Mutations in a minibinder against Acinetobacter DinB

The target is the damage-inducible protein DinB from Acinetobacter, or possibly one domain of it. Its binding site is mostly helical and mixes aromatic and aliphatic side chains with charged and polar ones.

Target sequence: MSTSFKHYFLMMAYYNQWANQKLFAALSNLTEAQLNQDGGAYFRTVLHTANHLLIGDILWFERIRGLEPSNYALDDLIYTELKQLKQARFELDVRLLDLIMQSEPIKFDHFIKYLRRGQFYTEPLHEILAHIFNHQAHHRGQMHSMLHALTGESLELDLIFFQREYSHIYRLPQI

Starting sequence of the 64-residue minibinder: SALSDLFDMFDKLNNEGLFKFLRVLFRNIKYDKVGFFKMTKKELKALKKEAREEYGPEAADDDD

The two are predicted to dock like this:
């Protein structure tokens, strides 16, 4: 028995949704001042880091779907209120999971062509998805660190914790 | 809106219930031309009923 890209990325998409739900539940307890406090991360604050992640995923989703590209700068604040940001994050997580669920296994080897800053790129879907989930984990870690610095709270967000509890959701039946 | 109600429910469900509901959602999901979910409150109510019937009460919140 072998694992396909589809099965692998179903695991990653379910994990991403689970991890973001846990993180945003904790972030909902922060004050506006805490959300905007400079925590030393690349994008400075929890709120900016969360906006950056959302923007990156919107742009990638548009490229995968062949949609008209949004005109965002990577450091824009498109949502200044956490409730709106959380809803947009959750909707995009579900859209990404649905995209993977509805894709036939062969689709993960198909190349996506897109224009960025006047230059064409082409990459296979599986490499784009790898980037999306890696980028999520990278910045989610930054937000988690800032949450801990602000509140002392620590979340168990390691992928292995999700896998141990929810492998029945994404894993092929074992023989 | 139906979408607001949907995502409010996601905050209430445990993860097992949420994953069960998502299976029902993915069978019925519709998108508009921009790629956002297309759903009425009546459709959401029907999805919740279907999820509860198939997977039990943990798979959706009450209609109200």
């Amino acid at each position: 028995m072998s694992t396909s890209f589809k099965h692998y990325f179903l695991m990653m998409a379910y994990y991403n949704q689970w991890a973001n739900q846990k993180l945003f539940a904790a972030l909902s307890n922060l004050t506006e001042a805490q959300l905007n406090q400079d925590g030393g991360a690349y994008f400075r604050t929890v709120l900016h880091t969360a906006n950056h992640l959302l923007i990156g995923d919107i742009l990638w989703f548009e490229r995968i779907r062949g949609l008209e590209p949004s005109n965002y700068a990577l450091d824009d604040l498109i949502y200044t209120e956490l409730k709106q940001l959380k809803q947009a994050r959750f909707e995009l997580d579900v859209r990404l999971l649905d995209l993977i669920m509805q894709s036939e296994p062969i689709k993960f080897d198909h190349f996506i062509k897109y224009l960025r800053r006047g230059q064409f790129y082409t990459e296979p879907l599986h490499e784009i998805l790898a980037h999306i989930f890696n980028h999520q984990a990278h910045h989610r870690g930054q937000m988690h660190s800032m949450l801990h610095a602000l509140t002392g709270e620590s979340l168990e967000l390691d992928l292995i914790f999700f896998q141990r509890e929810y492998s029945h959701i994404y894993r092929l039946p074992q023989i | 809106s139906a979408l607001s109600d949907l995502f409010d429910m996601f905050d209430k469900l445990n993860n097992e219930g949420l994953f069960k509901f998502l299976r029902v959602l993915f069978r019925n999901i519709k998108y508009d031309k921009v790629g956002f979910f297309k759903m009425t409150k009546k459709e959401l109510k029907a999805l919740k009923k279907e999820a509860r019937e198939e997977y039990g009460p943990e798979a959706a919140d009450d209609d109200d």

Every structure and every effect on binding described here is computed by structure prediction rather than measured. Each mutant is made from the best design so far and compared with it, and mutations always refer to the binder.

Problem 1. Binder Ile29, in the loop after helix 2, rests against target Asp98. What does I29R do?

Solution. It is predicted to be neutral and is not kept. Arg29 finds no lasting partner. Binder Tyr31 stops leaning on target Asp98, while binder Asn15 gains contact with target Trp18. Placing a positive charge near an acid evidently does not guarantee a salt bridge.

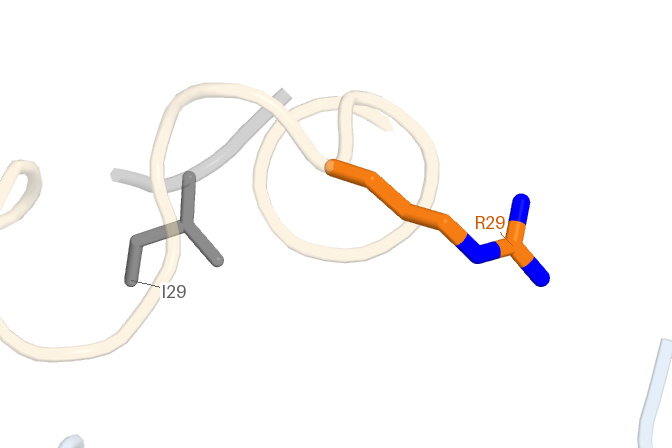
I29R, with the old binder laid onto the new pose, the old side chain gray and the new one orange; target residues, blue in close-ups, are too distant to appear here. Here and below, any dashes link polar atoms that lie close in one sampled model; the text goes by what most predictions agree on, which may be fewer bonds.

Problem 2. Phe7, in binder helix 1, lies against target Gln87, Phe90 and Glu91. How does F7D fare?

Solution. The mutation is predicted to be deleterious, and the binder can no longer be placed reliably on the target. A likely reason is that aspartate removes a broad nonpolar surface and brings a negative charge near target Glu91.

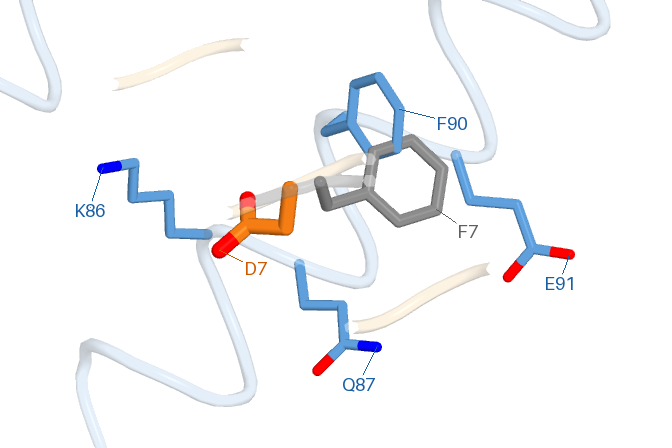
F7D with target Lys86, Gln87, Phe90 and Glu91.

Problem 3. In the binder loop, Gly35 makes a backbone hydrogen bond to target Arg95, while Met39 has no persistent target contact. What follows from G35D together with M39I?

Solution. The pair is predicted to be neutral, so the starting design stays. Neither new residue holds a target contact, and binder Ile29 and Tyr31 let go of target Asp98. Meanwhile binder Asn15 reaches target Trp18, and binder Lys30 touches target Ile175 and hydrogen bonds to its backbone. These gains may offset the losses.

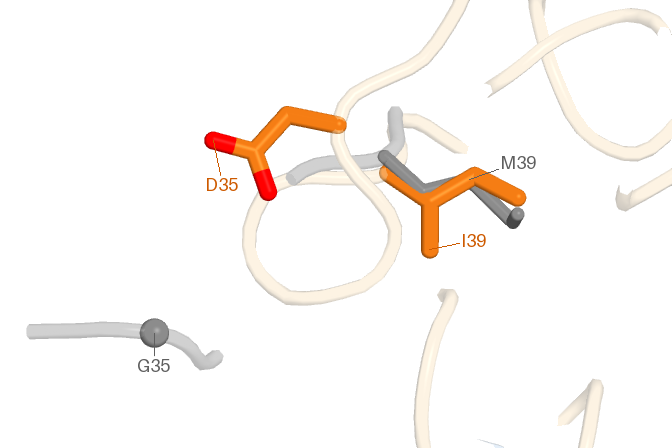
G35D and M39I, with the old binder laid onto the new pose and no target residue near enough to draw.

Problem 4. F7K puts lysine where the helix 1 phenylalanine meets target Gln87, Phe90 and Glu91. What is the effect?

Solution. Lysine is predicted to be deleterious, leaving no dependable model of the complex. It could in principle pair with target Glu91, but both charges fare poorly here, which suggests that losing the ring is the main cost.

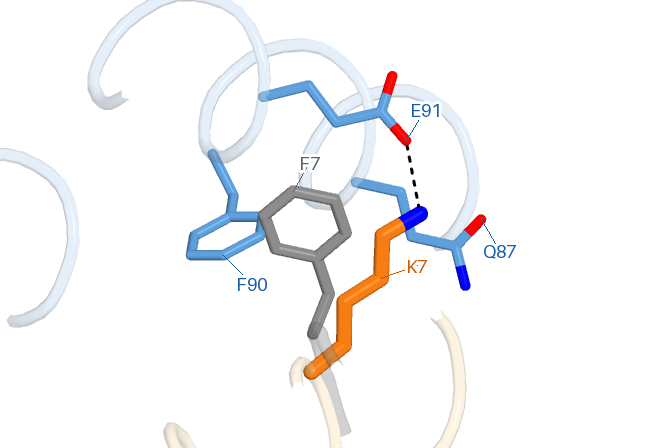
F7K with target Gln87, Phe90 and Glu91.

Problem 5. Phe26, in binder helix 2, covers target Val94, Leu97, Asp98 and Met101 and makes a backbone hydrogen bond to target Gln102. What does F26E do?

Solution. The predicted effect is deleterious, and the binder's position becomes uncertain. Glutamate probably pays to shed water on this largely hydrophobic patch, and target Asp98 may repel it.

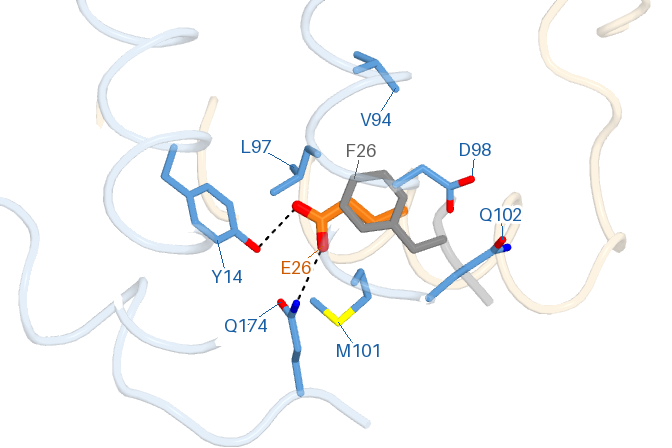
F26E with target residues including Val94, Leu97, Asp98, Met101 and Gln102.

Problem 6. Binder Phe37 reaches from the loop to target Glu91, Val94 and Arg95. How does F37I compare?

Solution. It is predicted to be strongly beneficial and becomes the best design so far. Ile37 touches the same residues and adds a backbone hydrogen bond to target Glu91. Elsewhere, binder Leu18 meets target Gln21, while binder Leu22 and Tyr31 lose their packing against target Val94 and Asp98, respectively. The smaller, branched side chain may let the loop backbone settle closer while preserving nonpolar contact.

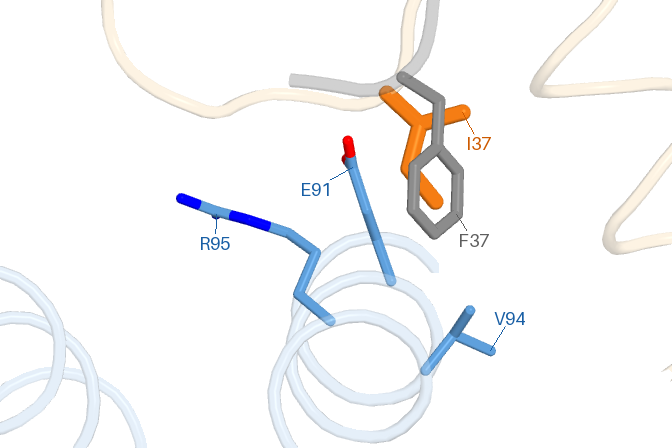
F37I with target Glu91, Val94 and Arg95.

Problem 7. With Ile37 carried forward, binder Phe26 still covers target Val94, Leu97, Asp98 and Met101. What happens with F26D?

Solution. This mutation is predicted to be deleterious. Asp26 gives up the ring's contacts and sits near the like charge of target Asp98. Binder Leu22 picks up target Gln17 and Leu97, but binder Phe36 leaves target Arg95. Repulsion and lost hydrophobic contact are the likely causes, as with glutamate.

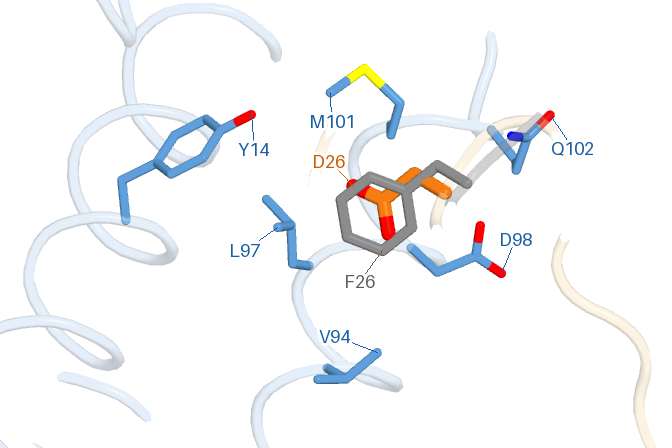
F26D with target residues including Val94, Leu97, Asp98 and Met101.

Problem 8. Val34, in the binder loop, only grazes target Leu67 and Arg95. What does V34E change?

Solution. The prediction is neutral, and valine stays. Glu34 remains just as peripheral and forms no salt bridge with target Arg95. The side chain probably lies mostly in water, where a charge costs and earns little.

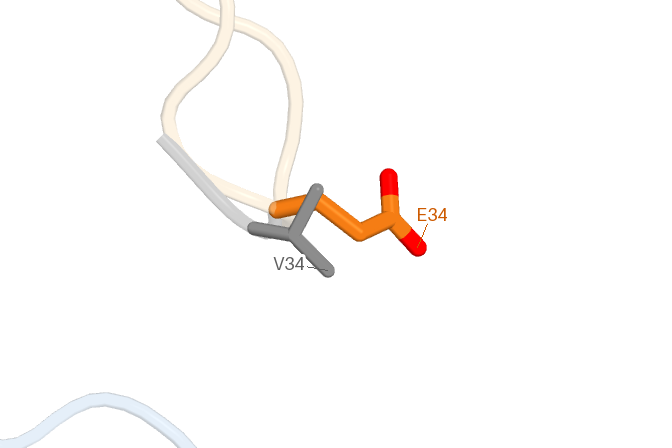
V34E, with no target residue near enough to draw.

Problem 9. Phe10 in binder helix 1 presses against target Val94, which Leu25 in binder helix 2 only brushes. How do F10I and L25V fare together?

Solution. They are predicted to be strongly deleterious, and no trustworthy bound arrangement emerges. Both introduce smaller, beta-branched side chains, which tend to suit helices less well and could loosen the binder's own core as well as its interface. Neither mutation can be blamed individually.

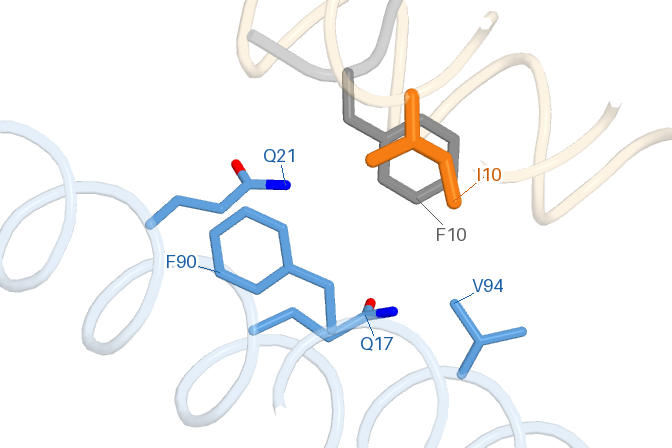
F10I with target Gln17, Gln21, Phe90 and Val94.

Problem 10. In binder helix 2, Leu18 contacts target Gln21, and Phe19 sits among target Tyr14, Phe162, Tyr166 and Ile169. What is the result of L18H with F19W?

Solution. A strongly deleterious effect is predicted, with the binder's placement left unresolved. Tryptophan may be too bulky for this aromatic pocket, or the more polar histidine may replace leucine poorly. The mutant does not separate these possibilities.

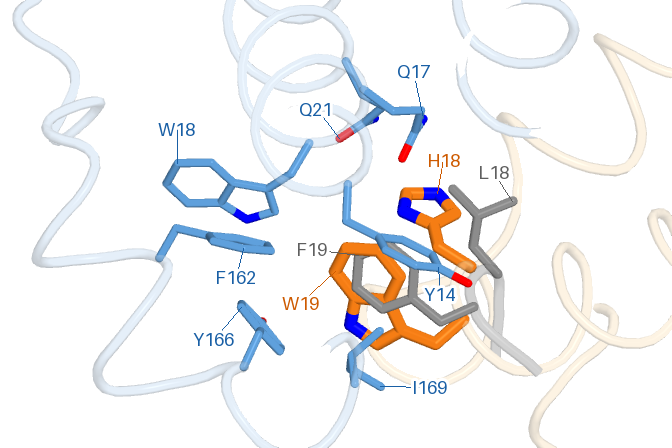
L18H and F19W with target residues including Tyr14, Gln21, Phe162, Tyr166 and Ile169.

Problem 11. F19I changes the same pocket residue, and L25F changes the helix 2 leucine that skims target Val94. What do they do together?

Solution. This pair is also predicted to be strongly deleterious and yields no reliable complex. Isoleucine may fail to reproduce the flat ring's fit among the target's aromatics, while a larger residue at binder position 25 could crowd its neighbours. Either or both could be responsible.

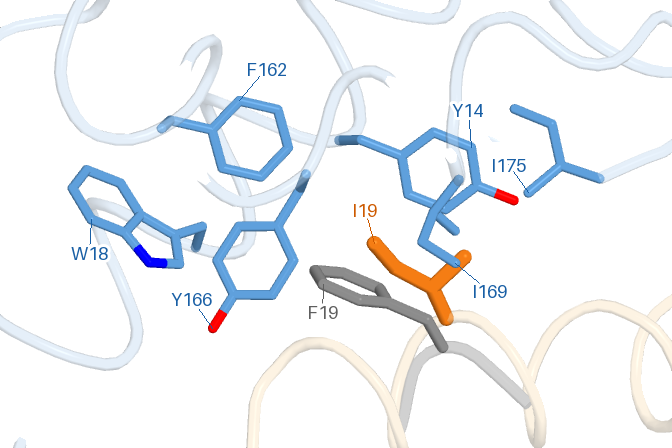
F19I with target residues including Tyr14, Phe162, Tyr166 and Ile169.

Problem 12. Asn15, at the start of binder helix 2, lies against target Tyr166. What does N15P do?

Solution. Proline is predicted to be beneficial and joins Ile37 in the best design so far. Pro15 keeps contact with target Tyr166 and adds target Trp18. Its nonpolar ring probably suits these aromatic side chains, and although proline disrupts the middle of a helix, it is often well accommodated in the first turn.

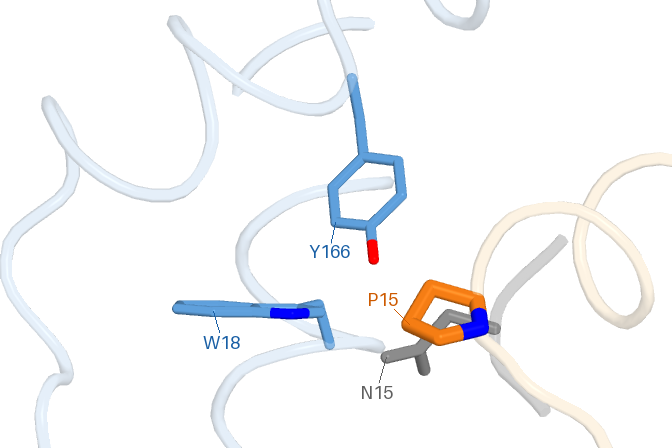
N15P with target Trp18 and Tyr166.

Problem 13. Binder Gly35 still links the loop backbone to target Arg95 by a hydrogen bond. How does G35E fare?

Solution. It is predicted to be strongly deleterious, and the binder has no well-defined position. Glycine may permit a loop shape that residues with side chains adopt less easily. G35D also loses the hydrogen bond yet comes out neutral, but it does so alongside M39I, in a design lacking Ile37 and Pro15, so the cost may depend on context.

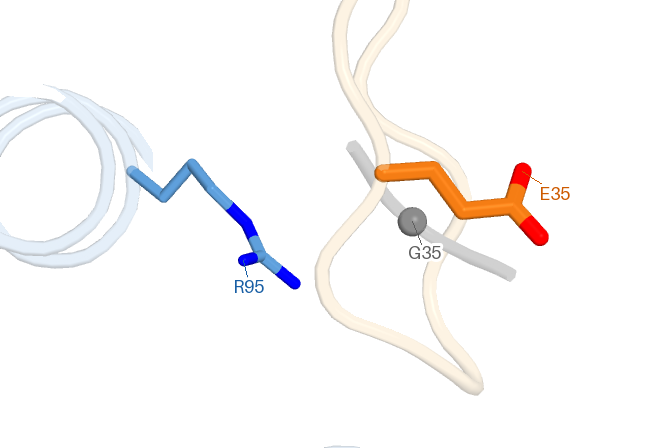
G35E laid onto the earlier design's pose, with target Arg95.

Problem 14. Phe10 in binder helix 1 contacts target Val94, and Phe36 in the binder loop rests on target Arg95. What comes of F10M with F36K?

Solution. Together they are predicted to be neutral, and neither is kept. Met10 trades target Val94 for a backbone hydrogen bond to target Gln21, and Lys36 makes only glancing contact with target Glu91 and Arg95. Binder Leu22 regains target Val94, which may help compensate for the missing rings.

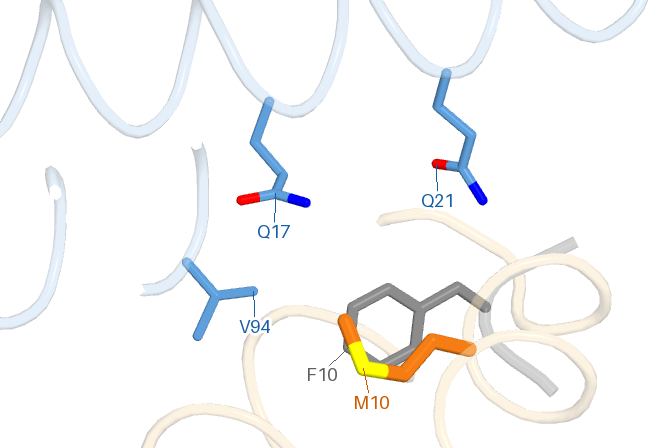
F10M with target Gln17, Gln21 and Val94.

Problem 15. G35Y places an aromatic side chain on the loop glycine whose backbone bonds to target Arg95. What is the effect?

Solution. The prediction is strongly deleterious, with no credible bound geometry. Since chemically unlike tyrosine and glutamate fare similarly in the same design, the likely issue is the loss of glycine's small size or backbone freedom in this version of the loop.

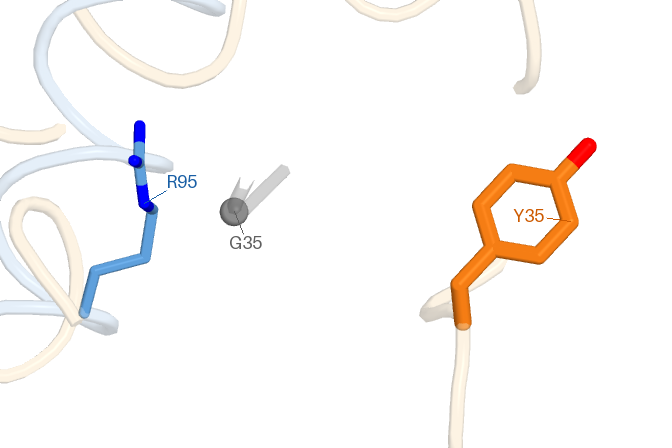
G35Y laid onto the earlier design's pose, with target Arg95.

Problem 16. F26Y adds a hydroxyl to the helix 2 ring that covers target Val94, Leu97, Asp98 and Met101. How does it compare?

Solution. Tyrosine is predicted to be strongly deleterious. Tyr26 retains these contacts and even hydrogen bonds to the backbone of target Val94, so the contacts do not explain the result. Burying the hydroxyl in a tight space may cost more than the bond returns.

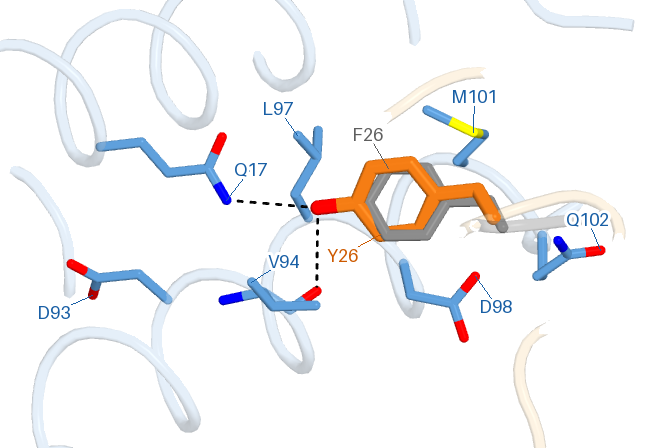
F26Y with target residues including Val94, Leu97, Asp98 and Met101.

Problem 17. F26L replaces that same ring, and V34K replaces the loop valine at the fringe of target Leu67 and Arg95. What do they do together?

Solution. The pair is predicted to be beneficial, and both are kept. Leu26 contacts only target Leu97 and Asp98, while Lys34 stays at the fringe. Leucine may fit more easily while remaining nonpolar, unlike the other replacements at position 26. However, the contacts show no clear gain, and neither mutation is tested alone, so the credit cannot be assigned.

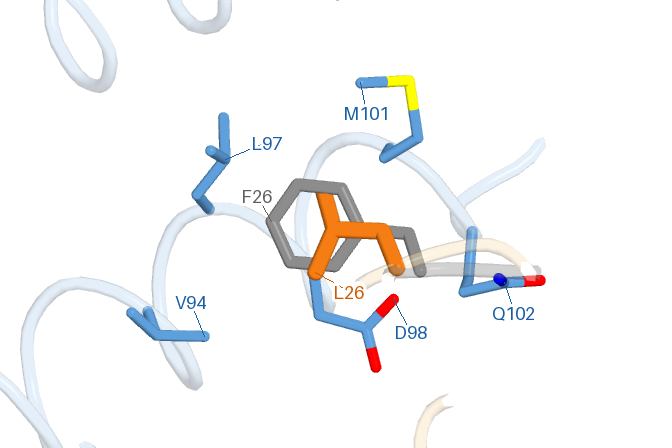
F26L with target Val94, Leu97, Asp98, Met101 and Gln102.

The best design overall carries N15P, F26L, V34K and F37I, a combination predicted to be strongly beneficial relative to the start.

Final sequence: SALSDLFDMFDKLNPEGLFKFLRVLLRNIKYDKKGFIKMTKKELKALKKEAREEYGPEAADDDD

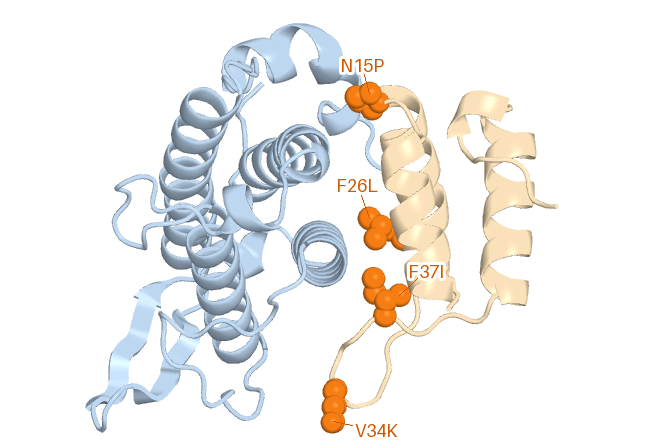
The whole final complex, with the target pale blue, the binder pale orange and the side chains that differ from the start as orange spheres.

The predictions favor a binder that meets this target with well-fitted nonpolar side chains. They favor phenylalanine at binder position 7 against target Phe90, and proline at position 15 against target Trp18 and Tyr166. They also support keeping binder Phe19 in the target's aromatic pocket, although its replacements appear only in double mutants. At position 26, beside target Leu97 and Asp98, they favor a nonpolar residue, with leucine doing best in combination with binder Lys34.

In the binder loop, they favor Ile37 over target Val94, with backbone hydrogen bonds from Ile37 to target Glu91 and from Gly35 to target Arg95. Binder Asp11, Glu16 and Tyr31 add modelled polar links to target Lys86, His168 and Asp98, respectively, though no mutant tests them. The predictions argue against a charge at binder position 7, an acid or tyrosine at 26, paired beta-branched replacements at 10 and 25, and replacing Gly35 once Ile37 and Pro15 are in place.